The target is a putative nickel-responsive regulator from Bacteroidales bacterium.

Target sequence: MSVIRFGVSLEKELLELLDNFVEENLFSNRSQAIRHLISSSLAEKKWHCSNEVTGSVTILYDRQKRGVMEQLAGIRHSHDPLILSMQQHMIDHNQCLELVAVRGRAADLTDLADRLRSVRGVRFARLTITRIKPEEEHA

Starting binder sequence: SNITQDLNNPDGMVLLLDDEDEVDEVVAEFEQIDNVSIEVEPDDIPGYLLIVATLEDEATEEEEEEFQELAMELLEEFGGPGADFYAYMVERLQ

The predicted pose of the binder on its target:
């Protein structure tokens, strides 16, 4: 990485966590730690853009909203290659929790999650991505 | 554990710069805001200085707005790794 200058806005609480991270990992100072985190972030982003990932989309929706289940099913059907499985759990009479196991490129999974979140009646939708193997540190 | 990404309401800022005149200008700008603490640390890389600015708990709403506006201007001027990195940092450090 050839870019050294940077600015980062953050909450004071996160700065305290950064100071703990500096101490726990024996960094010389905050800037060294931040450069490490930037480098790690870019490496993970490149990996996700280049490789398939696995994960889940967690959806909470109002099952009584007209058409919500049909719209969610339509979106899942149009993205069928990304979907490994799906489970539904009723939280109460009105709310359903749906867990969709997914695999694909991170960009495609993000699009799927965004489309599911956009359905009227969906109160919450979150994509969680998990890598299958850590990278070797021979860069 | 639930630190949210709030780039619109920062109460802290970190800048790494390699020009003492720019550092002096940034420090002077933060010093115009009451209730801001400023630290300047030398980097391991010669010629680089780290500025750490934080808004004191006693700050007024006006001082909070001034801090937030200045932080946004400095990010625009000097750049940074962006919102994707901020999200990564929040996840990694918690």
């Amino acid at each position: 990485m050839s870019v050294i200058r940077f600015g980062v806005s953050l909450e004071k609480e996160l700065l305290e966590l950064l100071d703990n991270f500096v101490e726990e990992n024996l960094f010389s100072n905050r800037s060294q730690a931040i450069r490490h985190l930037i480098s790690s972030s870019l490496a993970e982003k490149k990996w996700h853009c280049s490789n398939e990932v696995t994960g889940s989309v967690t959806i909470l929706y109002d099952r009584q909203k007209r058409g919500v289940m049909e719209q969610l099913a339509g979106i899942r059907h149009s993205h069928d290659p990304l979907i490994l499985s799906m489970q539904q759990h009723m939280i109460d009479h009105n709310q359903c929790l749906e867990l969709v196991a997914v695999r694909g490129r991170a960009a495609d999974l993000t699009d799927l999650a965004d489309r599911l979140r956009s359905v009227r009646g969906v109160r919450f939708a979150r994509l969680t991505i998990t890598r299958i193997k850590p990278e070797e540190e021979h860069a | 554990s639930n630190i949210t990404q709030d780039l619109n309401n920062p109460d802290g800022m970190v800048l790494l710069l390699d020009d003492e005149d720019e550092v002096d200008e940034v420090v002077a700008e933060f010093e115009q805001i009451d209730n801001v603490s400023i630290e300047v640390e030398p980097d391991d890389i010669p010629g680089y200085l780290l500025i750490v600015a934080t808004l004191e708990d006693e700050a007024t709403e006006e001082e909070e707005e001034e801090f937030q506006e200045l932080a946004m201007e400095l990010l625009e001027e000097f750049g940074g790794p962006g919102a994707d990195f901020y999200a990564y940092m929040v996840e990694r450090l918690q």

Every structure and every binding outcome described here is a computed estimate, not a measurement, and would need experiments to confirm it.

The starting design is the first incumbent, and the first variant carries E41D. E41 sits in the binder's strand 2 and has no steady contact with the target. The replacement keeps the negative charge but shortens the side chain.

Flag on E41D: a possible gain in predicted affinity over the starting design, so the variant becomes the incumbent. D41 now packs on the target's S31 and forms a salt bridge with its R35. The whole pose also shifts: the binder's M13 gains packing on G7, V8 and S9, while Y48 loses its packing on I4. Since both residues are acidic, charge alone cannot explain the gain; the shorter side chain may suit the shifted pose better.

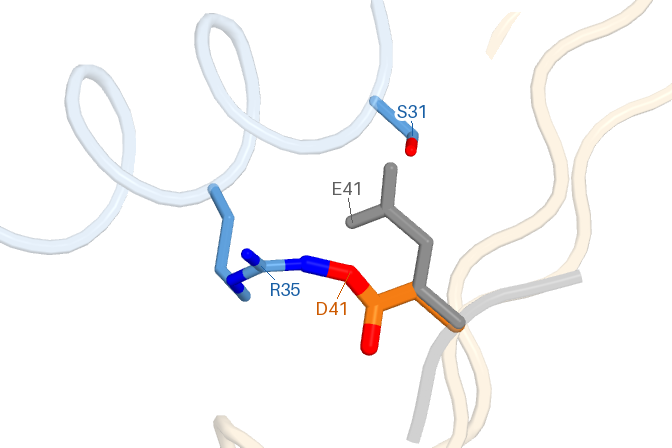
E41D, with the old side chain gray, the new one orange and the target's S31 and R35 blue; the old binder is laid onto the new pose. Dashes in these pictures mark polar contacts in a single prediction; the description keeps to bonds found in a majority of the models.

The next variant combines Y48N and P81Y. Y48, in a binder loop, hydrogen-bonds to the backbone of the target's V3 and packs on that residue. P81, at the start of helix 3, packs on I4 and F6.

It is the pair Y48N and P81Y whose consequences are reported here: predicted binding worsens, and the incumbent stays. N48 only grazes V3, as might be expected of a smaller side chain without an aromatic ring. Y81 packs on F6 and I38 but leaves I4. E39 and D41 gain salt bridges with R30, yet M13 loses G7, V8 and S9. The pair alone cannot say which replacement is responsible.

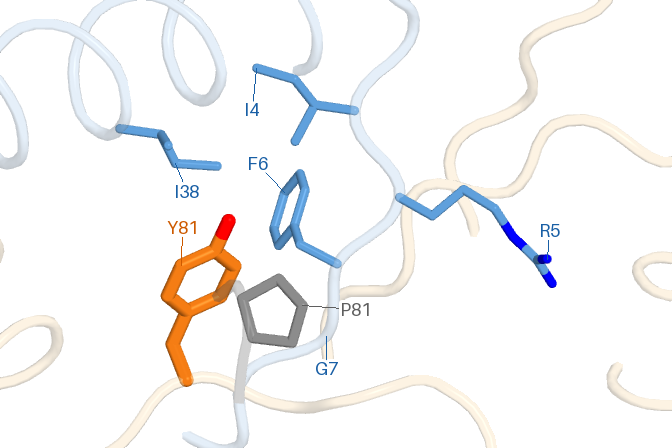
P81Y from the paired variant, near the target's I4, R5, F6, G7 and I38, with the old binder laid onto the new pose.

P81Y is then tried by itself on the same incumbent, where P81 still packs on I4 and F6.

A single change is made to the binder, P81Y, and the predicted outcome for binding is a large decline; the incumbent stays. Y81 again packs on F6 and I38, and its backbone pairs with that of G7. E39 and D43 gain polar contacts with R30, S31 and R35, but D11 loses its backbone hydrogen bond with L10, and M13 loses G7 and V8. Tyrosine is much bulkier than proline, so it may be crowding its surroundings. P81Y is enough to account for the previous decline, which leaves Y48N unjudged.

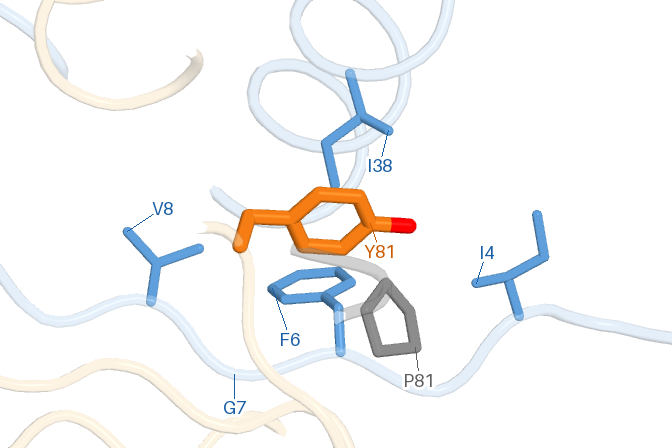
P81Y alone, near the target's I4, F6, G7, V8 and I38, with the old binder laid onto the new pose.

The next variant carries L16I and L93H. L16, in strand 1, packs on the target's F6 and pairs with it backbone to backbone. L93, near the end of helix 3, packs on L17, L18, F21 and L37.

Flagging L16I with L93H: probably much looser than the incumbent, by prediction, and not carried forward. The model settles on no reliable pose, so new contacts cannot be read. A plausible contributor is H93, a more polar side chain facing a greasy patch, but the two replacements are not separated.

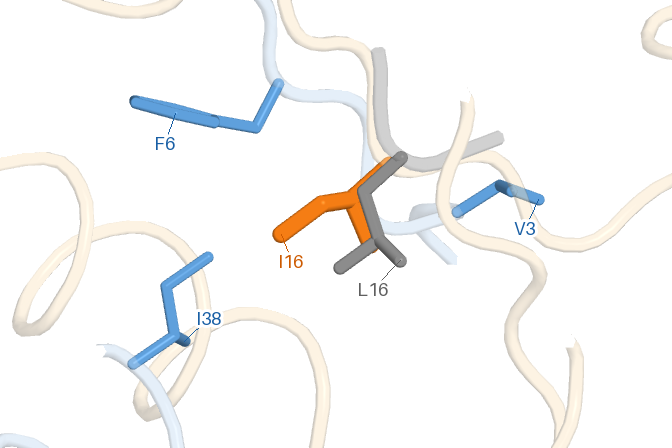
L16I, with the target's V3, F6 and I38.

D18I changes a loop residue. D18 lies close to the target's R5, touching it only lightly.

Flag on D18I: a possible loss of predicted affinity, so the incumbent stays. I18 has no steady contact with the target. Along strand 1, M13 takes up backbone pairing with L10, while D11 and G12 lose theirs. The likely reason is charge: isoleucine removes a negative side chain from the neighborhood of a positive one.

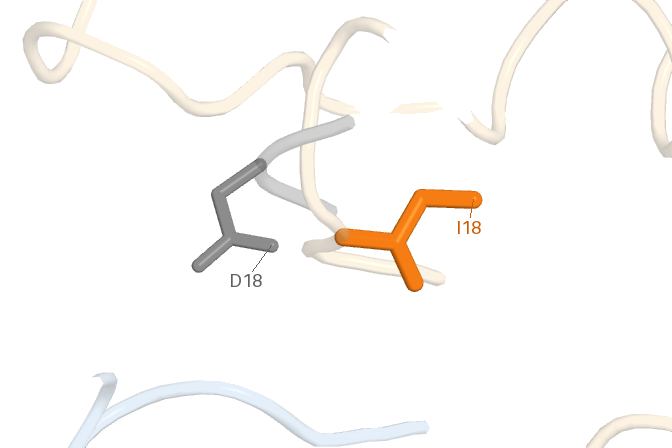
D18I, with the old binder laid onto the new pose and no target residue close enough to be drawn.

Next come V14L and P81A together. V14, in strand 1, packs on the target's V8, L10 and I34 and pairs with V8 through the backbone. P81 still packs on I4 and F6.

The consequences of V14L and P81A are reported together: predicted binding holds at about the same level, and the incumbent stays. L14 keeps all of V14's contacts and adds F6, whereas A81 merely brushes F6. One reading is that the larger residue at 14 offsets the smaller one at 81, though neither effect is isolated.

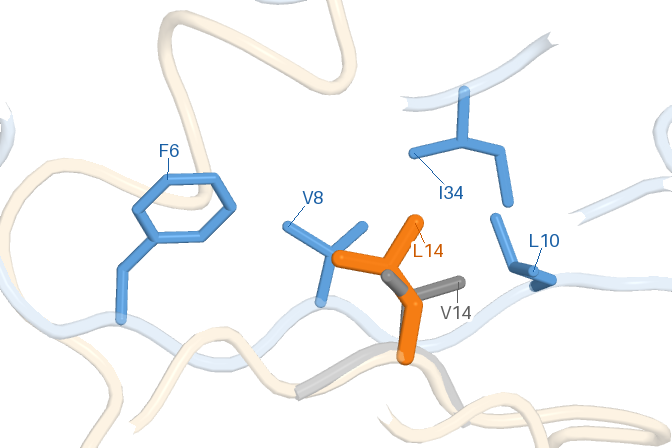
V14L, with the target's F6, V8, L10 and I34, and the old binder laid onto the new pose.

E39D shortens an acidic residue in strand 2. E39 packs on the target's N29 and S31 and hydrogen-bonds to S31, at both its side chain and its backbone.

A change is made to the binder, E39D, and the predicted outcome is essentially no change, so the incumbent stays. D39 hydrogen-bonds to N29 instead and still packs on S31. Elsewhere, D84 gains a salt bridge with R105. The shorter acid probably remains polar enough to satisfy this polar stretch of the target.

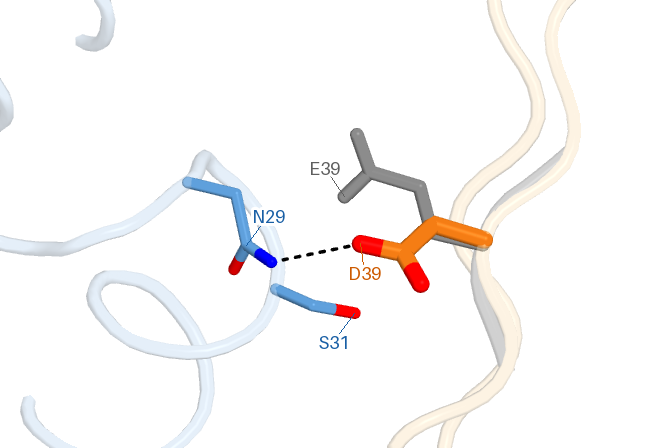
E39D, with the target's N29 and S31, and the old binder laid onto the new pose.

D43T replaces a charged loop residue with a neutral one. In the incumbent, D43 makes no steady contact with the target.

Flagging D43T: probably tighter than the incumbent, by prediction, and therefore carried forward beside D41. T43 does no more than graze R35, and no other contact changes. The contacts do not explain the gain.

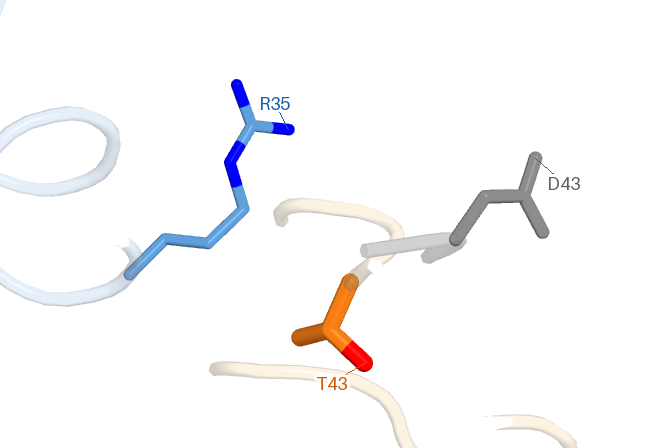
D43T, with the target's R35, and the old binder laid onto the new pose.

The next variant makes three replacements: T4Y, L17Y and E39G. T4, in a loop, packs on the target's R126; L17, in strand 1, packs on R5; and E39 has the same packing and hydrogen bonds at N29 and S31 as before.

Flag on T4Y, L17Y and E39G: a possible large loss of predicted affinity, and the incumbent stays. No trustworthy pose emerges, so the new contacts are unknown. Glycine has no side chain with which to replace E39's hydrogen bonds, which may contribute, but the three replacements cannot be told apart.

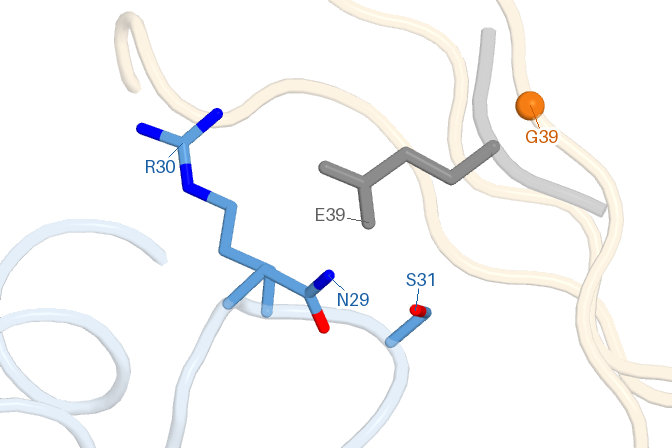
E39G, with the target's N29, R30 and S31, and the variant laid onto the earlier design's pose.

Another triple follows: L7I, R92N and L93N. L7, in a loop, packs on the target's A113. R92, in helix 3, packs on F21 and L37, and its neighbor L93 packs on L17, L18 and F21.

It is L7I, R92N and L93N whose joint consequences are reported here: predicted binding worsens greatly, and the incumbent stays. Again the modelled pose is too uncertain to read. Asparagine at 93 puts a polar side chain against leucines and a phenylalanine, a likely mismatch, though not one this variant isolates.

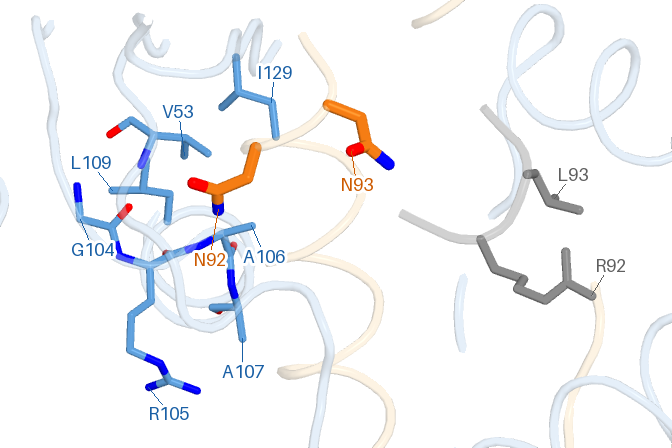
R92N and L93N, with target residues including A106, A107, L109 and I129, and the variant laid onto the earlier design's pose.

P81Y now returns, paired with L75A. L75, in helix 2, packs on the target's V8; P81 packs on I4 and F6.

Two changes are made to the binder, L75A and P81Y, and the predicted outcome for binding is an improvement. The variant becomes the incumbent. A75 only skims G7, V8 and S9. Y81 packs on F6 and L42 and hydrogen-bonds to S41. V14 gains F6 but loses V8, and L16 gains I4. P81Y looked very costly alone, so the smaller alanine may make room for the tyrosine. That remains a guess, because L75A is never tried alone and the earlier test preceded D43T.

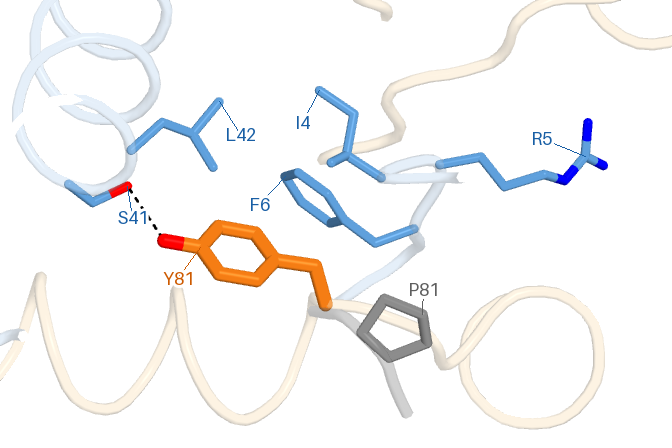
P81Y from the paired variant, with the target's I4, R5, F6, S41 and L42.

Y86L follows. Y86, in helix 3, packs on the target's V8, L10 and L14.

Flagging Y86L: probably much looser than the incumbent, by prediction, so it is not carried forward. L86 keeps V8 and L10 but loses L14, and V14 loses L10 and I34. New contacts by N2, I3 and Q5 do not make up the difference. Leucine is smaller than tyrosine and has no aromatic ring, so it probably covers less of this greasy surface.

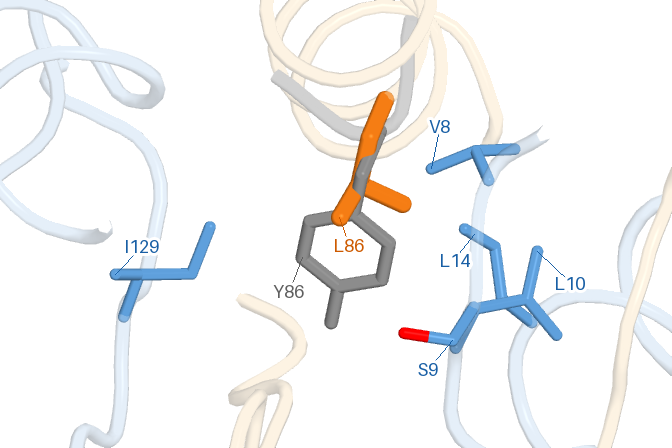
Y86L, with the target's V8, S9, L10, L14 and I129.

The next variant pairs Y48A with Y88R. Y48 now hydrogen-bonds to the backbone of the target's I4 and packs on I4 and R5. Y88, in helix 3, packs on L37, S40, S41, E44 and W47.

Flag on Y48A with Y88R: a possible large loss of predicted affinity, and the incumbent stays. A48 makes no steady contact. R88 hydrogen-bonds to S41 and to the backbone of K46, and packs on S41, K46 and W47. Meanwhile Y81 loses both S41 and L42. Placing a positive arginine beside the positive K46 may be unfavorable, but the two replacements share the result.

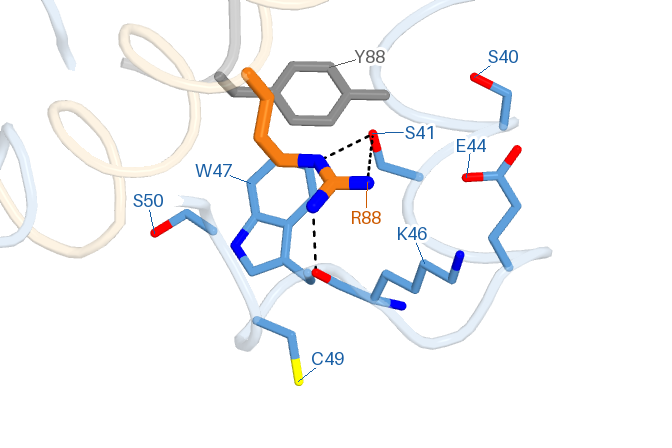
Y88R, with target residues including S41, E44, K46 and W47.

G80V adds a side chain in the loop just before helix 3, where G80 lightly touches the target's R5 and F6.

The consequences of G80V are these: predicted binding worsens, and the incumbent stays. V80 has no steady contact. Y48 and I45 gain contacts with V3, but I3 loses E13, V14 loses F6 and L16 loses I4. The added bulk probably fits poorly here.

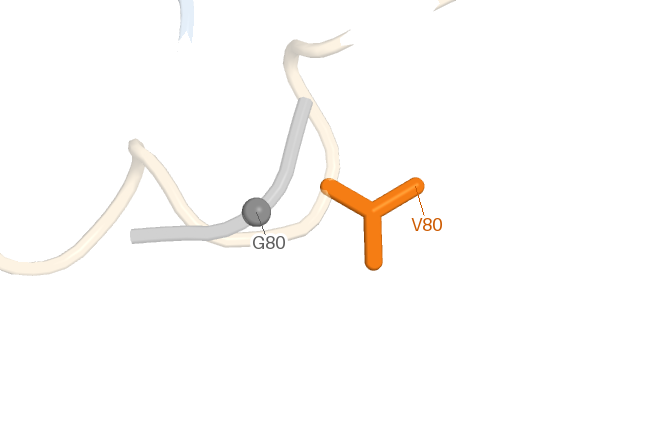
G80V, with the old binder laid onto the new pose and no target residue close enough to be drawn.

D18E revisits the loop position near R5. In the present incumbent, D18 forms a salt bridge with that target residue.

A change is made to the binder, D18E, and the predicted outcome is about the same, so the incumbent stays. E18 shows no steady contact, and L93 loses L37. Unlike isoleucine, glutamate keeps the negative charge near R5, which may be why little is lost.

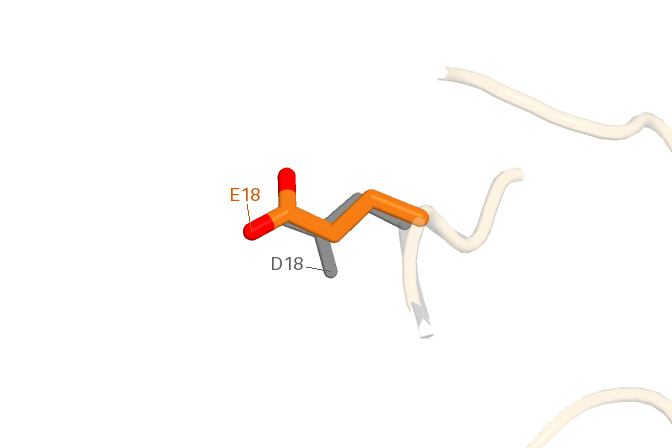
D18E, with the old binder laid onto the new pose and no target residue close enough to be drawn.

G82W places the largest side chain at a helix 3 position where G82 only brushes the target's F6, G7 and V8.

Flagging G82W: probably much looser than the incumbent, by prediction, so it is set aside. W82 does pack on I4, F6 and L42, and D44 gains contacts with R35 and S39. But M13 loses S9, while P42 and T43 lose R35. Tryptophan is probably too bulky here, its own contacts costing more than they return.

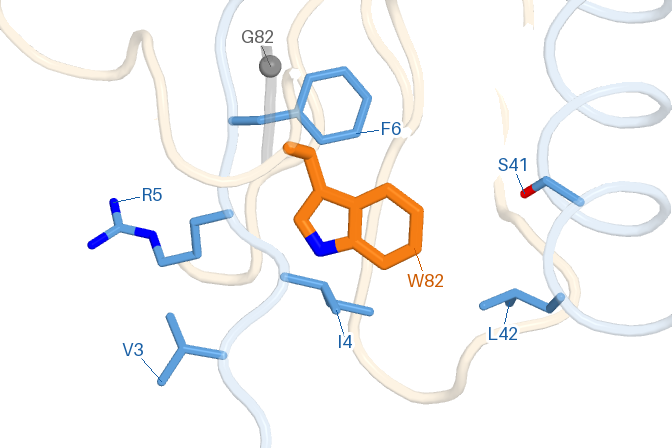
G82W, with target residues including I4, F6 and L42, and the old binder laid onto the new pose.

The next variant combines D11E, D41L and F78Y. D11, in strand 1, pairs with the target's L10 through the backbone and packs on K12. D41 packs on S31 and hydrogen-bonds to it. F78, in helix 2, packs on R5 and has a backbone hydrogen bond with G7.

Flag on D11E, D41L and F78Y: a possible gain in predicted affinity, and the variant becomes the incumbent. E11 keeps both of D11's contacts. L41 packs on S31 and R35, while Y78 only lightly touches R5, F6 and G7. G79 takes up the backbone bond with G7, L50 gains I38 and D44 gains S39. Leucine may add useful nonpolar packing at 41, but the three replacements are not separated.

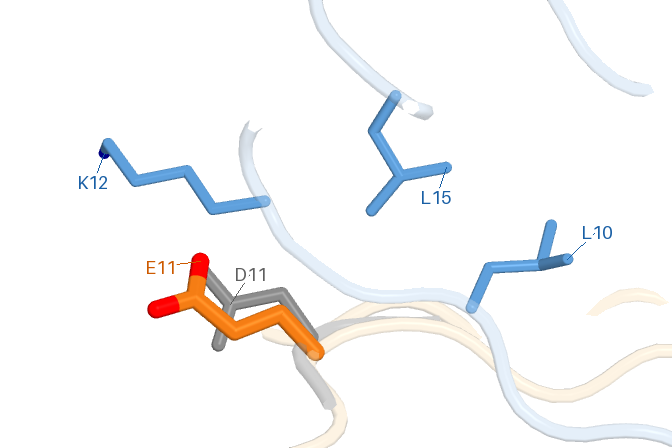
D11E, with the target's L10, K12 and L15, and the old binder laid onto the new pose.

This last variant is the best design overall, predicted to bind far better than the start. It carries D11E, E41L, D43T, L75A, F78Y and P81Y.

Final binder sequence: SNITQDLNNPEGMVLLLDDEDEVDEVVAEFEQIDNVSIEVLPTDIPGYLLIVATLEDEATEEEEEEFQELAMELAEEYGGYGADFYAYMVERLQ

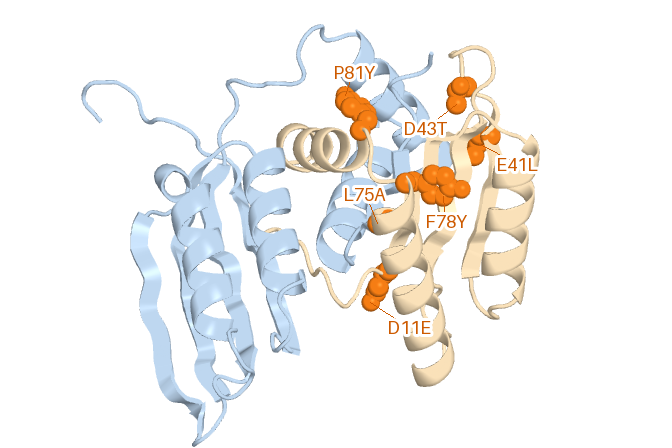
The whole final complex, with the target pale blue, the binder pale orange, and the side chains that differ from the start shown as orange spheres.

What does this target want from a binder? The predictions favor an edge strand, residues 11 to 16, that pairs by backbone with the target's F6, V8 and L10 while V14 and L16 supply nonpolar side chains. V14L appears tolerable, though it was tested only beside P81A.

They also favor a helix 3 that is greasy and aromatic where it meets the target. Y86 is the clearest case: leucine in its place is predicted to cost a great deal. Y88, against L37, S41 and E44, and L93, against L17, L18 and F21, look like residues to keep, although their polar replacements were tested only in company. Y81 can reach F6, S41 and L42, but it is favored only alongside L75A and unfavorable alone on an earlier incumbent.

Near the target's positive R5, position 18 wants an acid: aspartate and glutamate score alike, and isoleucine does worse. Position 39 suits either acid beside N29 and S31, and an acid at 11 sits well beside K12. Position 41 is less settled, since aspartate improves on glutamate and leucine then appears in a better combination. Threonine at 43 is favored for reasons the contacts do not show.

What to avoid is bulk at G80 and G82, polar side chains at 93, and any change that trades the contacts of strand 1 for a few new ones elsewhere.